Designing a minibinder for an ArsR-type helix-turn-helix protein

The target is an HTH ArsR-type domain-containing protein from Actinomycetes, or possibly one domain of it.

Target sequence: MASKKITDVAALKAFAHPLRIRLDRALATAGRATATQLADLVDEPVSLVSYHLRKLAEYGYIEEAPQQSGDGRERWWQPAADVVNMHWKDFADDPEGVAAYVGTSHQIVSARMTNLMAYVDNQAAWPTVWATAAFGGGFLLKLTAAELQEMAEEAAAFQDRWLARSRAAEEAGDTEGREHVELQMYGYPFRP

Starting binder sequence: MVKVLVIPLDKKNKNGRIEPFYFVFTEDDDDDDFYYFFIYLIRKGFSKETIEDAAKQLEDFFNN

All structures and binding outcomes here are computational predictions, and none has been measured.

The starting binder is the initial reference, and the first variant applies P20G+D29R+D33N to it. Binder Pro20 makes a backbone hydrogen bond to target Ser110, Asp29 pairs with target Lys13, and Asp33 engages target Tyr51 and Lys55. Relative to the reference, predicted binding deteriorates sharply. No reliable bound arrangement emerges. Removing acidic partners of target lysines, and putting a positive charge beside one, is a plausible cause, although the flexible glycine may contribute.

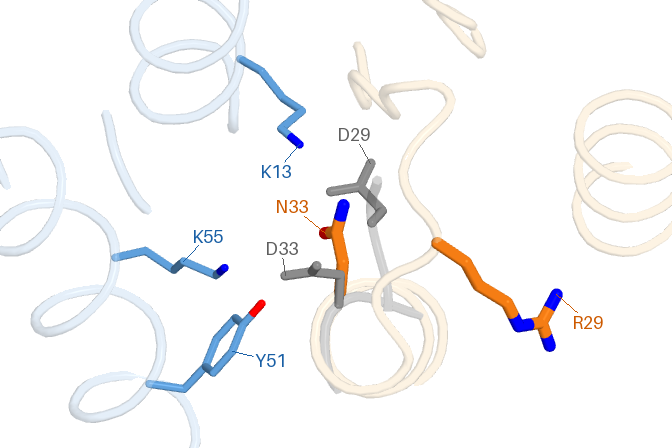
D33N and D29R overlaid on the reference pose near target Lys13, Tyr51 and Lys55, with old side chains gray, new ones orange and target residues blue. In every panel, a dashed line is a polar contact in that particular model; the text counts only contacts that most of the models share.

In K3Y+D33L+R43V, binder Lys3 only grazes target Glu96, Asp33 binds target Tyr51 and Lys55, and Arg43 forms a salt bridge with target Glu44. When these mutations are introduced, modelled binding is greatly weakened. The binder's placement becomes uncertain, perhaps because leucine and valine cannot replace the polar interactions.

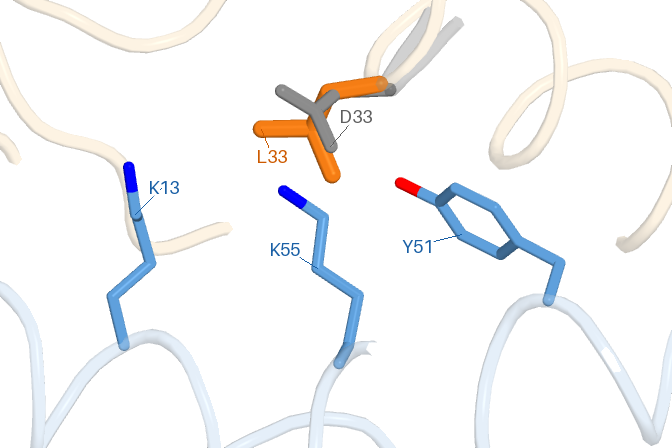
D33L overlaid on the reference pose beside target Lys13, Tyr51 and Lys55.

V2L+V24A alters binder Val2, at the fringe of target Glu96, and Val24, a strand residue resting against target Lys13 and Gly103. Introducing the pair greatly decreases predicted affinity. The model finds no convincing complex. Alanine may be too small to fill the space over Gly103, which has no side chain to offer.

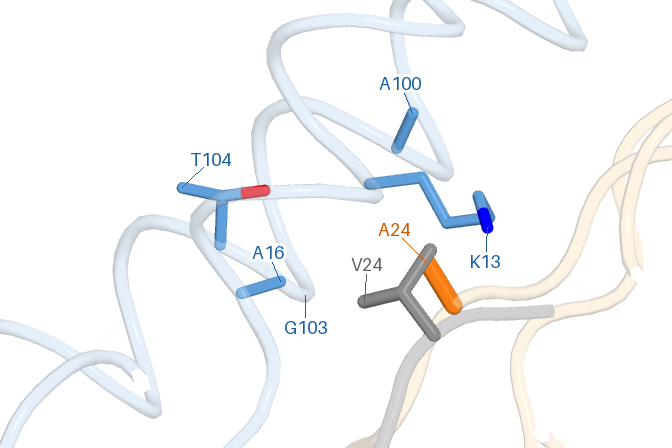
V24A with target Lys13, Ala16, Ala100, Gly103 and Thr104.

V2L+D32E+I39L changes Val2 again, along with two residues in the binder's first helix: Asp32, which just reaches target Tyr51, and Ile39, which lies against target Leu48. This combination strengthens the predicted interaction and becomes the reference. Glu32 packs against Tyr51 and gains a salt bridge to target Arg54, while Leu39 keeps the Leu48 contact and Leu2 stays peripheral. Glutamate's extra reach is the likeliest benefit, though it is not isolated. Since Leu2 is tolerated here, suspicion for the preceding loss falls on V24A.

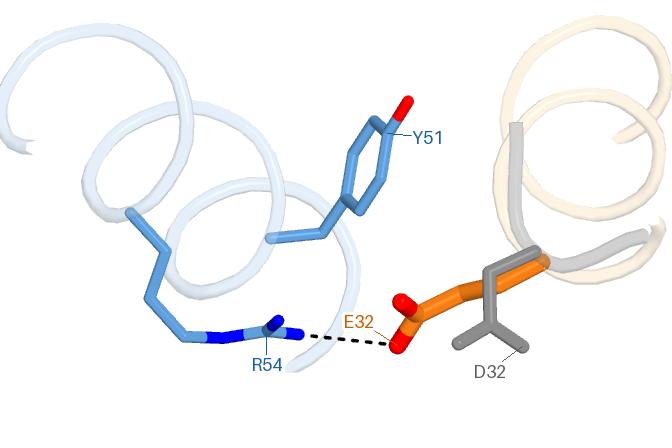
D32E with target Tyr51 and Arg54.

K3R+P20Y+E32D replaces peripheral Lys3, Pro20 beside target Ser110, and the Glu32 that bridges to target Arg54. The substitutions markedly reduce expected affinity. No dependable pose remains. Shortening residue 32 probably forfeits the bridge, but the starting binder docks with aspartate there, so the other mutations may share responsibility.

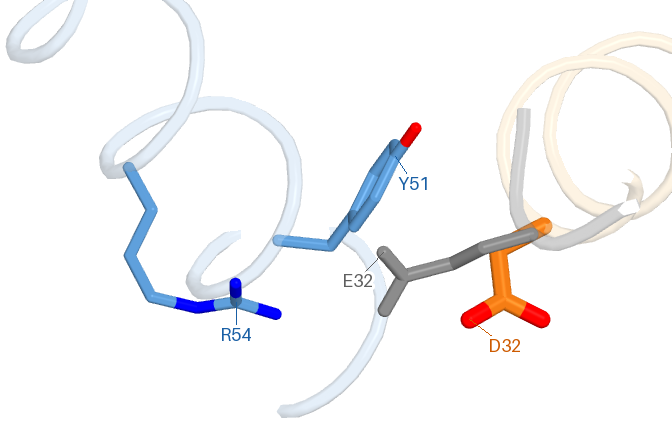
E32D with target Tyr51 and Arg54.

N15S+T26D removes the hydrogen bonds from binder Asn15 to target Asp121 and from Thr26 to target Lys13. Against the reference, computed binding falls steeply. Asp26 forms a salt bridge with Lys13, but Ser15 has no stable partner, and binder Met1, Val6 and Arg17 lose their contacts with target Asp94, Gly103 and Asp121, respectively. These scattered losses suggest a shift in pose that the new charge pair cannot offset.

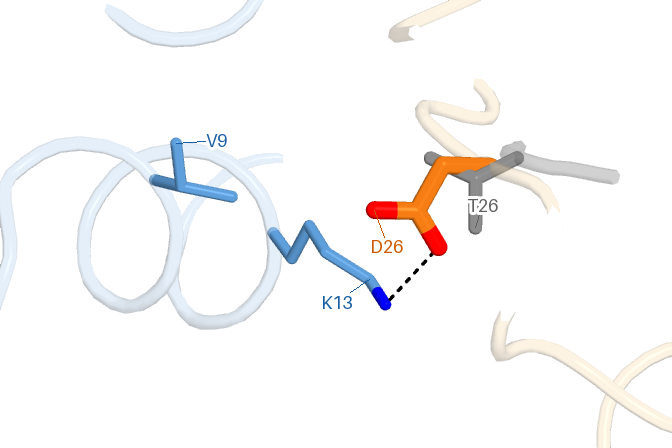
T26D near target Val9 and Lys13, with the reference binder overlaid on the new pose.

D28N+D29G neutralizes two binder loop aspartates, both paired with target Lys13. With these mutations in place, predicted binding is much weaker. The complex cannot be modelled with confidence, consistent with Lys13 needing negative charge from this loop. Glycine may also loosen the loop itself.

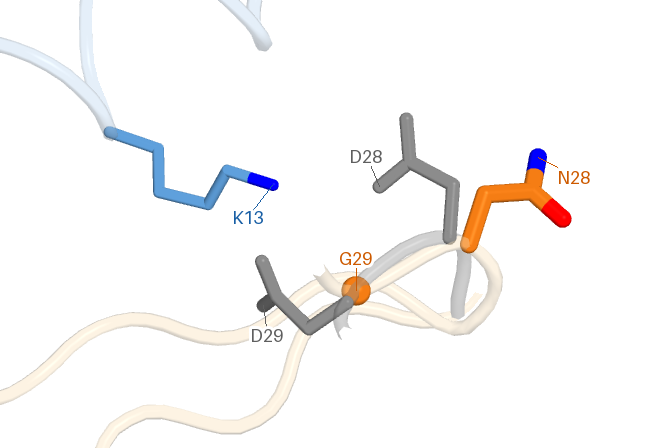
D28N and D29G overlaid on the reference pose around target Lys13.

E32A+Y36E changes binder Glu32, the partner of target Arg54, and Tyr36, which lies against target Leu48 and Tyr51. Introducing both decreases modelled affinity considerably. Ala32 loses the salt bridge and scarcely reaches Tyr51. Glu36 still touches Leu48 and Tyr51, but a carboxylate probably suits this nonpolar surface less well than a ring. Binder Leu39 also loses contact with Leu48.

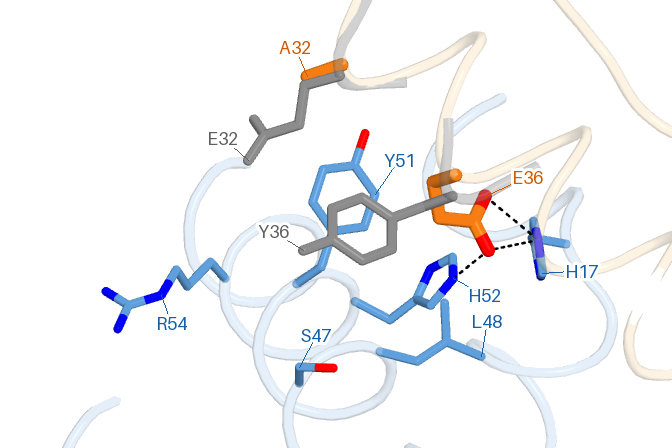
Y36E and E32A with target His17, Ser47, Leu48, Tyr51, His52 and Arg54.

Y22L+F23M replaces adjacent aromatics in the binder's second strand. Tyr22 contacts target His106, Gln107 and Ser110, and Phe23 covers target His17 and Pro18. The pair greatly weakens the predicted interaction. No clear binding pose survives, which suggests that at least one flat ring supplies a fit that hydrophobicity alone cannot.

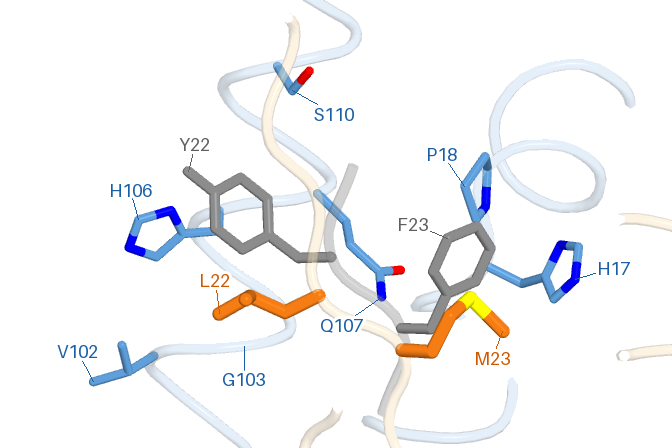
Y22L and F23M with target His17, Pro18, Val102, Gly103, His106, Gln107 and Ser110.

In P20K+R43H+K48E, binder Pro20 bonds through its backbone to target Ser110, Arg43 contacts target Asp43, Glu44 and Pro45, and Lys48 has no lasting target contact. These substitutions enhance predicted affinity, and the variant becomes the reference. Lys20 retains the backbone bond. His43 hydrogen-bonds to target Glu44 and packs against it and Pro45, while binder Tyr40 gains contact with target Leu48. Binder Glu48 stays off the interface. The compact histidine may seat the helix better, but no single mutation can be credited.

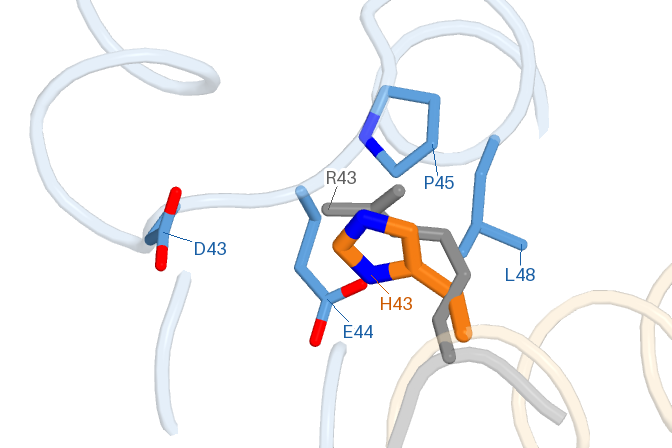
R43H with target Asp43, Glu44, Pro45 and Leu48.

E32L+Y36A+Y40W remodels the face of the first helix. Binder Glu32 pairs with target Arg54, Tyr36 covers target Leu48 and Tyr51, and Tyr40 touches target His17, Pro18, Leu19, Glu44 and Leu48. Compared with the reference, expected binding deteriorates severely. Leu32 cannot form the salt bridge, and both Ala36 and Leu39 are out of contact with Leu48. Trp40 hydrogen-bonds to Glu44 but gives up His17. Extra bulk at one position apparently fails to make up for losses at the others.

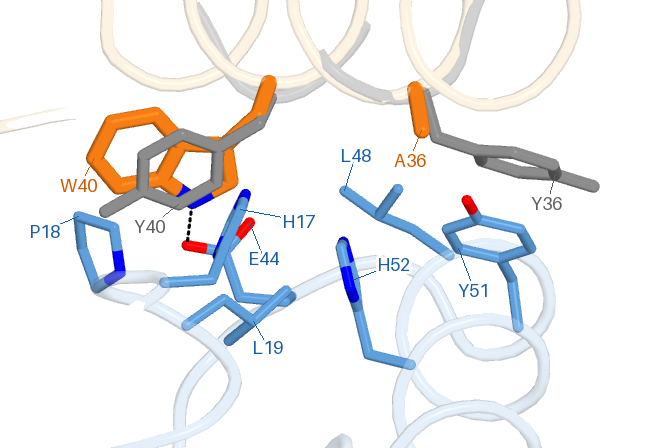
Y40W and Y36A with target His17, Pro18, Leu19, Glu44, Leu48, Tyr51 and His52.

V6Y+E19S+Y36F alters binder Val6 over target Gly103, Glu19 at the edge of target Thr114, and Tyr36 against target Leu48 and Tyr51. When they are combined, computed binding is substantially weakened. Yet Tyr6 adds a hydrogen bond to target His106, Phe36 keeps the same partners, and Ser19 loses only a marginal contact. The contacts do not explain so large a loss.

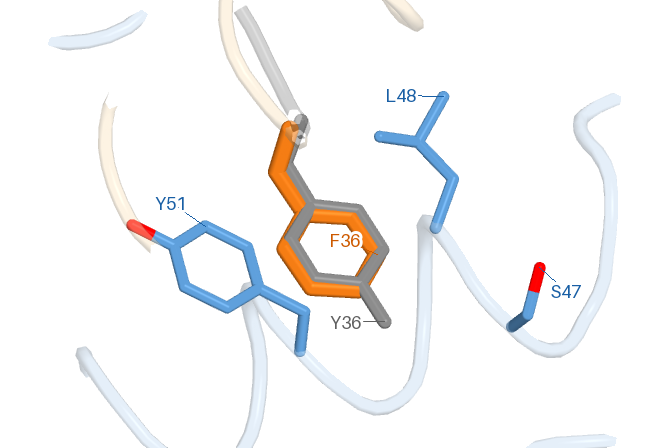
Y36F with target Ser47, Leu48 and Tyr51.

F21Y+D29S+Y40F changes binder Phe21 on target Pro18, Asp29 paired with target Lys13, and Tyr40, whose partners include target Leu19 and Glu44. Introducing the set sharply decreases predicted affinity. Tyr21 stays on Pro18, Ser29 offers Lys13 only a hydrogen bond, and Phe40 no longer reaches Glu44. The missing charge and hydroxyl may both matter, even though binder Asp33 now pairs with Lys13.

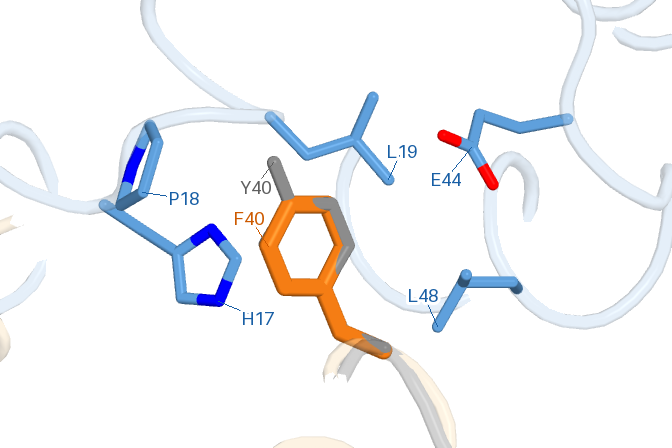
Y40F with target His17, Pro18, Leu19, Glu44 and Leu48.

E32P+D33Q+Y36F replaces the binder acids paired with target Arg54 and Lys55, together with Tyr36 beside target Leu48 and Tyr51. The combination weakens the modelled interaction. Pro32 and Gln33 only brush the target, and binder Asp28 loses its bridge to target Lys13, so lost charge pairing is a likely cause. Phe36 keeps its contacts. This loss is smaller than that of V6Y+E19S+Y36F, suggesting that Y36F alone does not account for the earlier one.

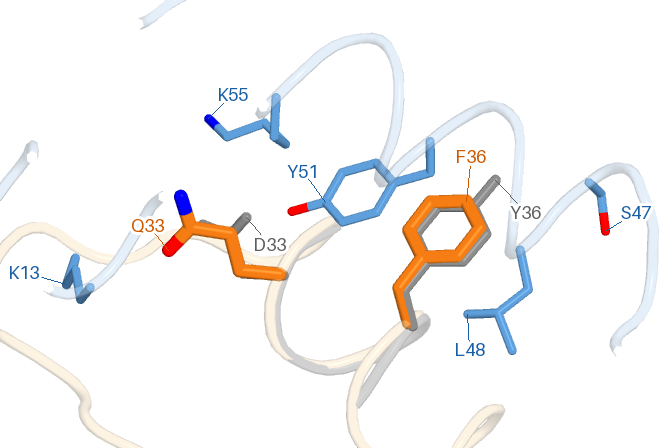
Y36F and D33Q with target Lys13, Ser47, Leu48, Tyr51 and Lys55.

F21Q+K44N changes binder Phe21, against target Pro18, and Lys44, which sits close to the like-charged target Arg22. The substitutions enhance expected affinity and are carried forward in the new reference. Gln21 still packs against Pro18, so that contact needs no ring. Asn44 hydrogen-bonds to target Glu44. Exchanging a repulsion for a hydrogen bond is an attractive explanation, although Gln21 may also help.

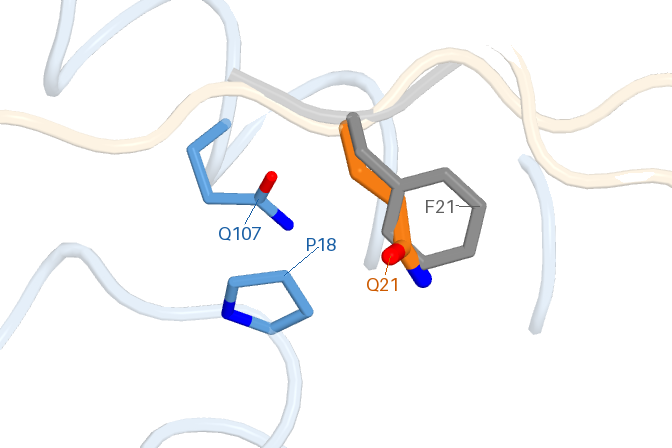
F21Q with target Pro18 and Gln107.

T26D+E52I alters binder Thr26, hydrogen-bonded to target Lys13, and Glu52, which lies off the interface in the second helix. Relative to the reference, predicted binding drops steeply. Ile52 makes no stable contact, and Asp26 again pairs with Lys13 while binder Met1, Val6 and Arg17 lose their partners. Two similar results implicate T26D, perhaps because it crowds more negative charge beside binder Asp28 and Asp29, though it is never tested alone.

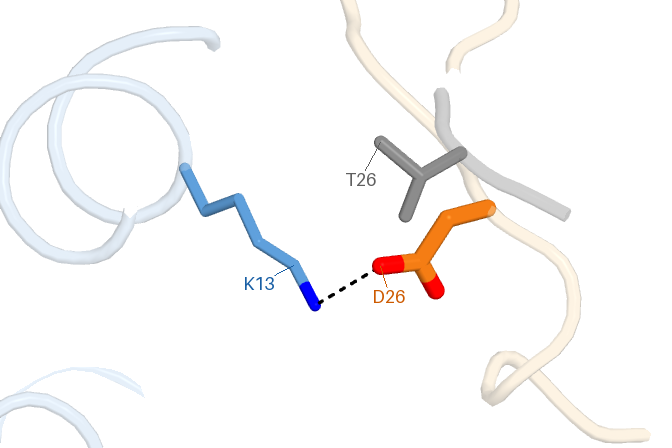
T26D beside target Lys13, with the reference binder overlaid on the new pose.

In K20V+L39I+N44D, binder Lys20 bonds to target Ser110, Leu39 touches target Leu48, and Asn44 bonds to target Glu44. With all three mutations, modelled binding is far weaker. Ile39 keeps its contact, but Val20 loses the backbone bond and Asp44 brings negative charge next to Glu44, a probable repulsion. Binder Met1, Val6 and Arg17 detach once more, so that pattern is not specific to T26D.

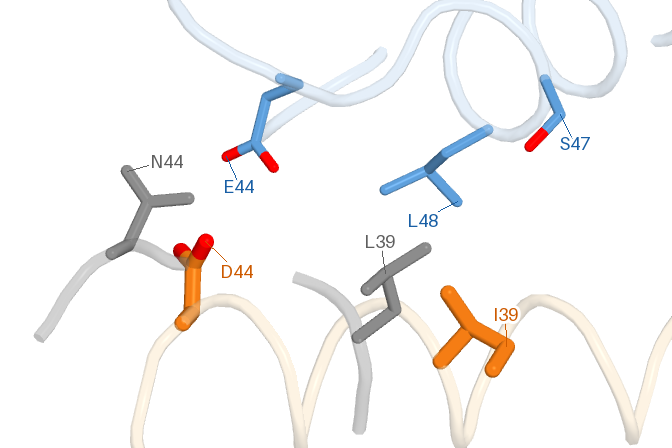
L39I and N44D with target Glu44, Ser47 and Leu48.

N15S+T50D changes binder Asn15, now only grazing target Asp121, and Thr50, which has no persistent target contact. Introducing the pair leaves predicted affinity essentially unchanged, and the reference is retained. Ser15 remains marginal and Asp50 stays off the interface. This tolerance further points to T26D as the problem in N15S+T26D.

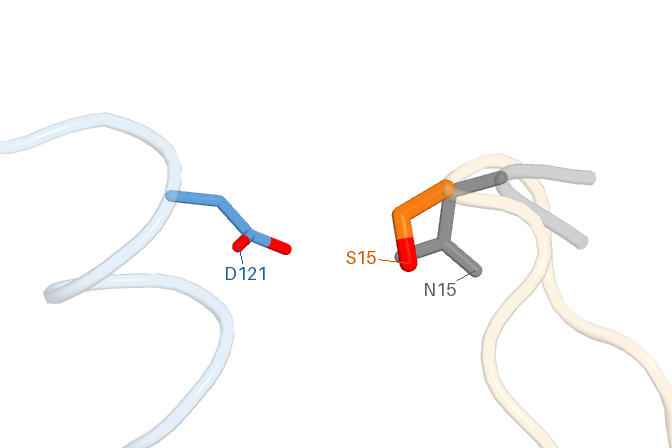
N15S with target Asp121.

The best design overall carries V2L+P20K+F21Q+D32E+I39L+R43H+K44N+K48E. It has a confidently modelled interface and is predicted to bind far better than the starting binder.

Final binder sequence: MLKVLVIPLDKKNKNGRIEKQYFVFTEDDDDEDFYYFFLYLIHNGFSEETIEDAAKQLEDFFNN

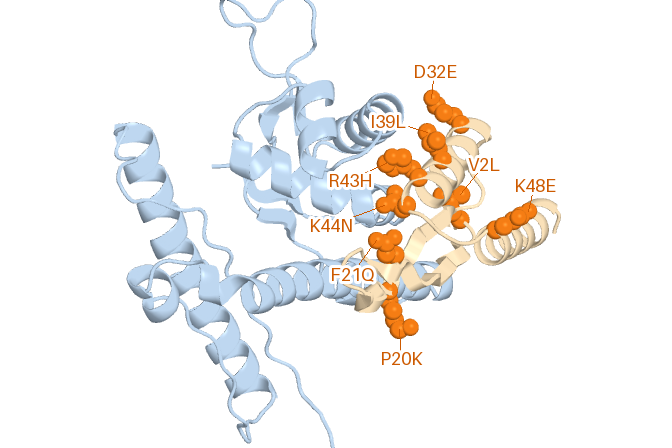
The final complex, with the target pale blue, the binder pale orange and side chains that differ from the start shown as orange spheres.

The predictions favor a binder that engages this target with both its strands and its first helix, though every preference is inferred from combined mutations. On the strands, they favor aromatics at 22 and 23 against target His106, Gln107, His17 and Pro18, with valines at 6 and 24 over target Gly103. Backbone bonds from binder Val4, Lys20 and Tyr22 to target Glu96, Ser110 and Gln107 complete this surface, and position 21 accepts glutamine. Target Lys13 is best served by a neutral Thr26 together with Asp28 and Asp29.

Along the helix, the predictions favor a long acid at 32 for target Arg54 and aspartate at 33 for target Tyr51 and Lys55. Binder Tyr36, Leu39 and Tyr40 cover the nonpolar patch around target Leu48, and polar His43 and Asn44 supply hydrogen bonds to target Glu44. They disfavor removing the acids at 28, 29, 32 and 33, adding one at 26 or 36, shrinking Val24 or the aromatics at 22, 23 and 36, and placing either charge at binder position 44, which lies near both Arg22 and Glu44 of the target.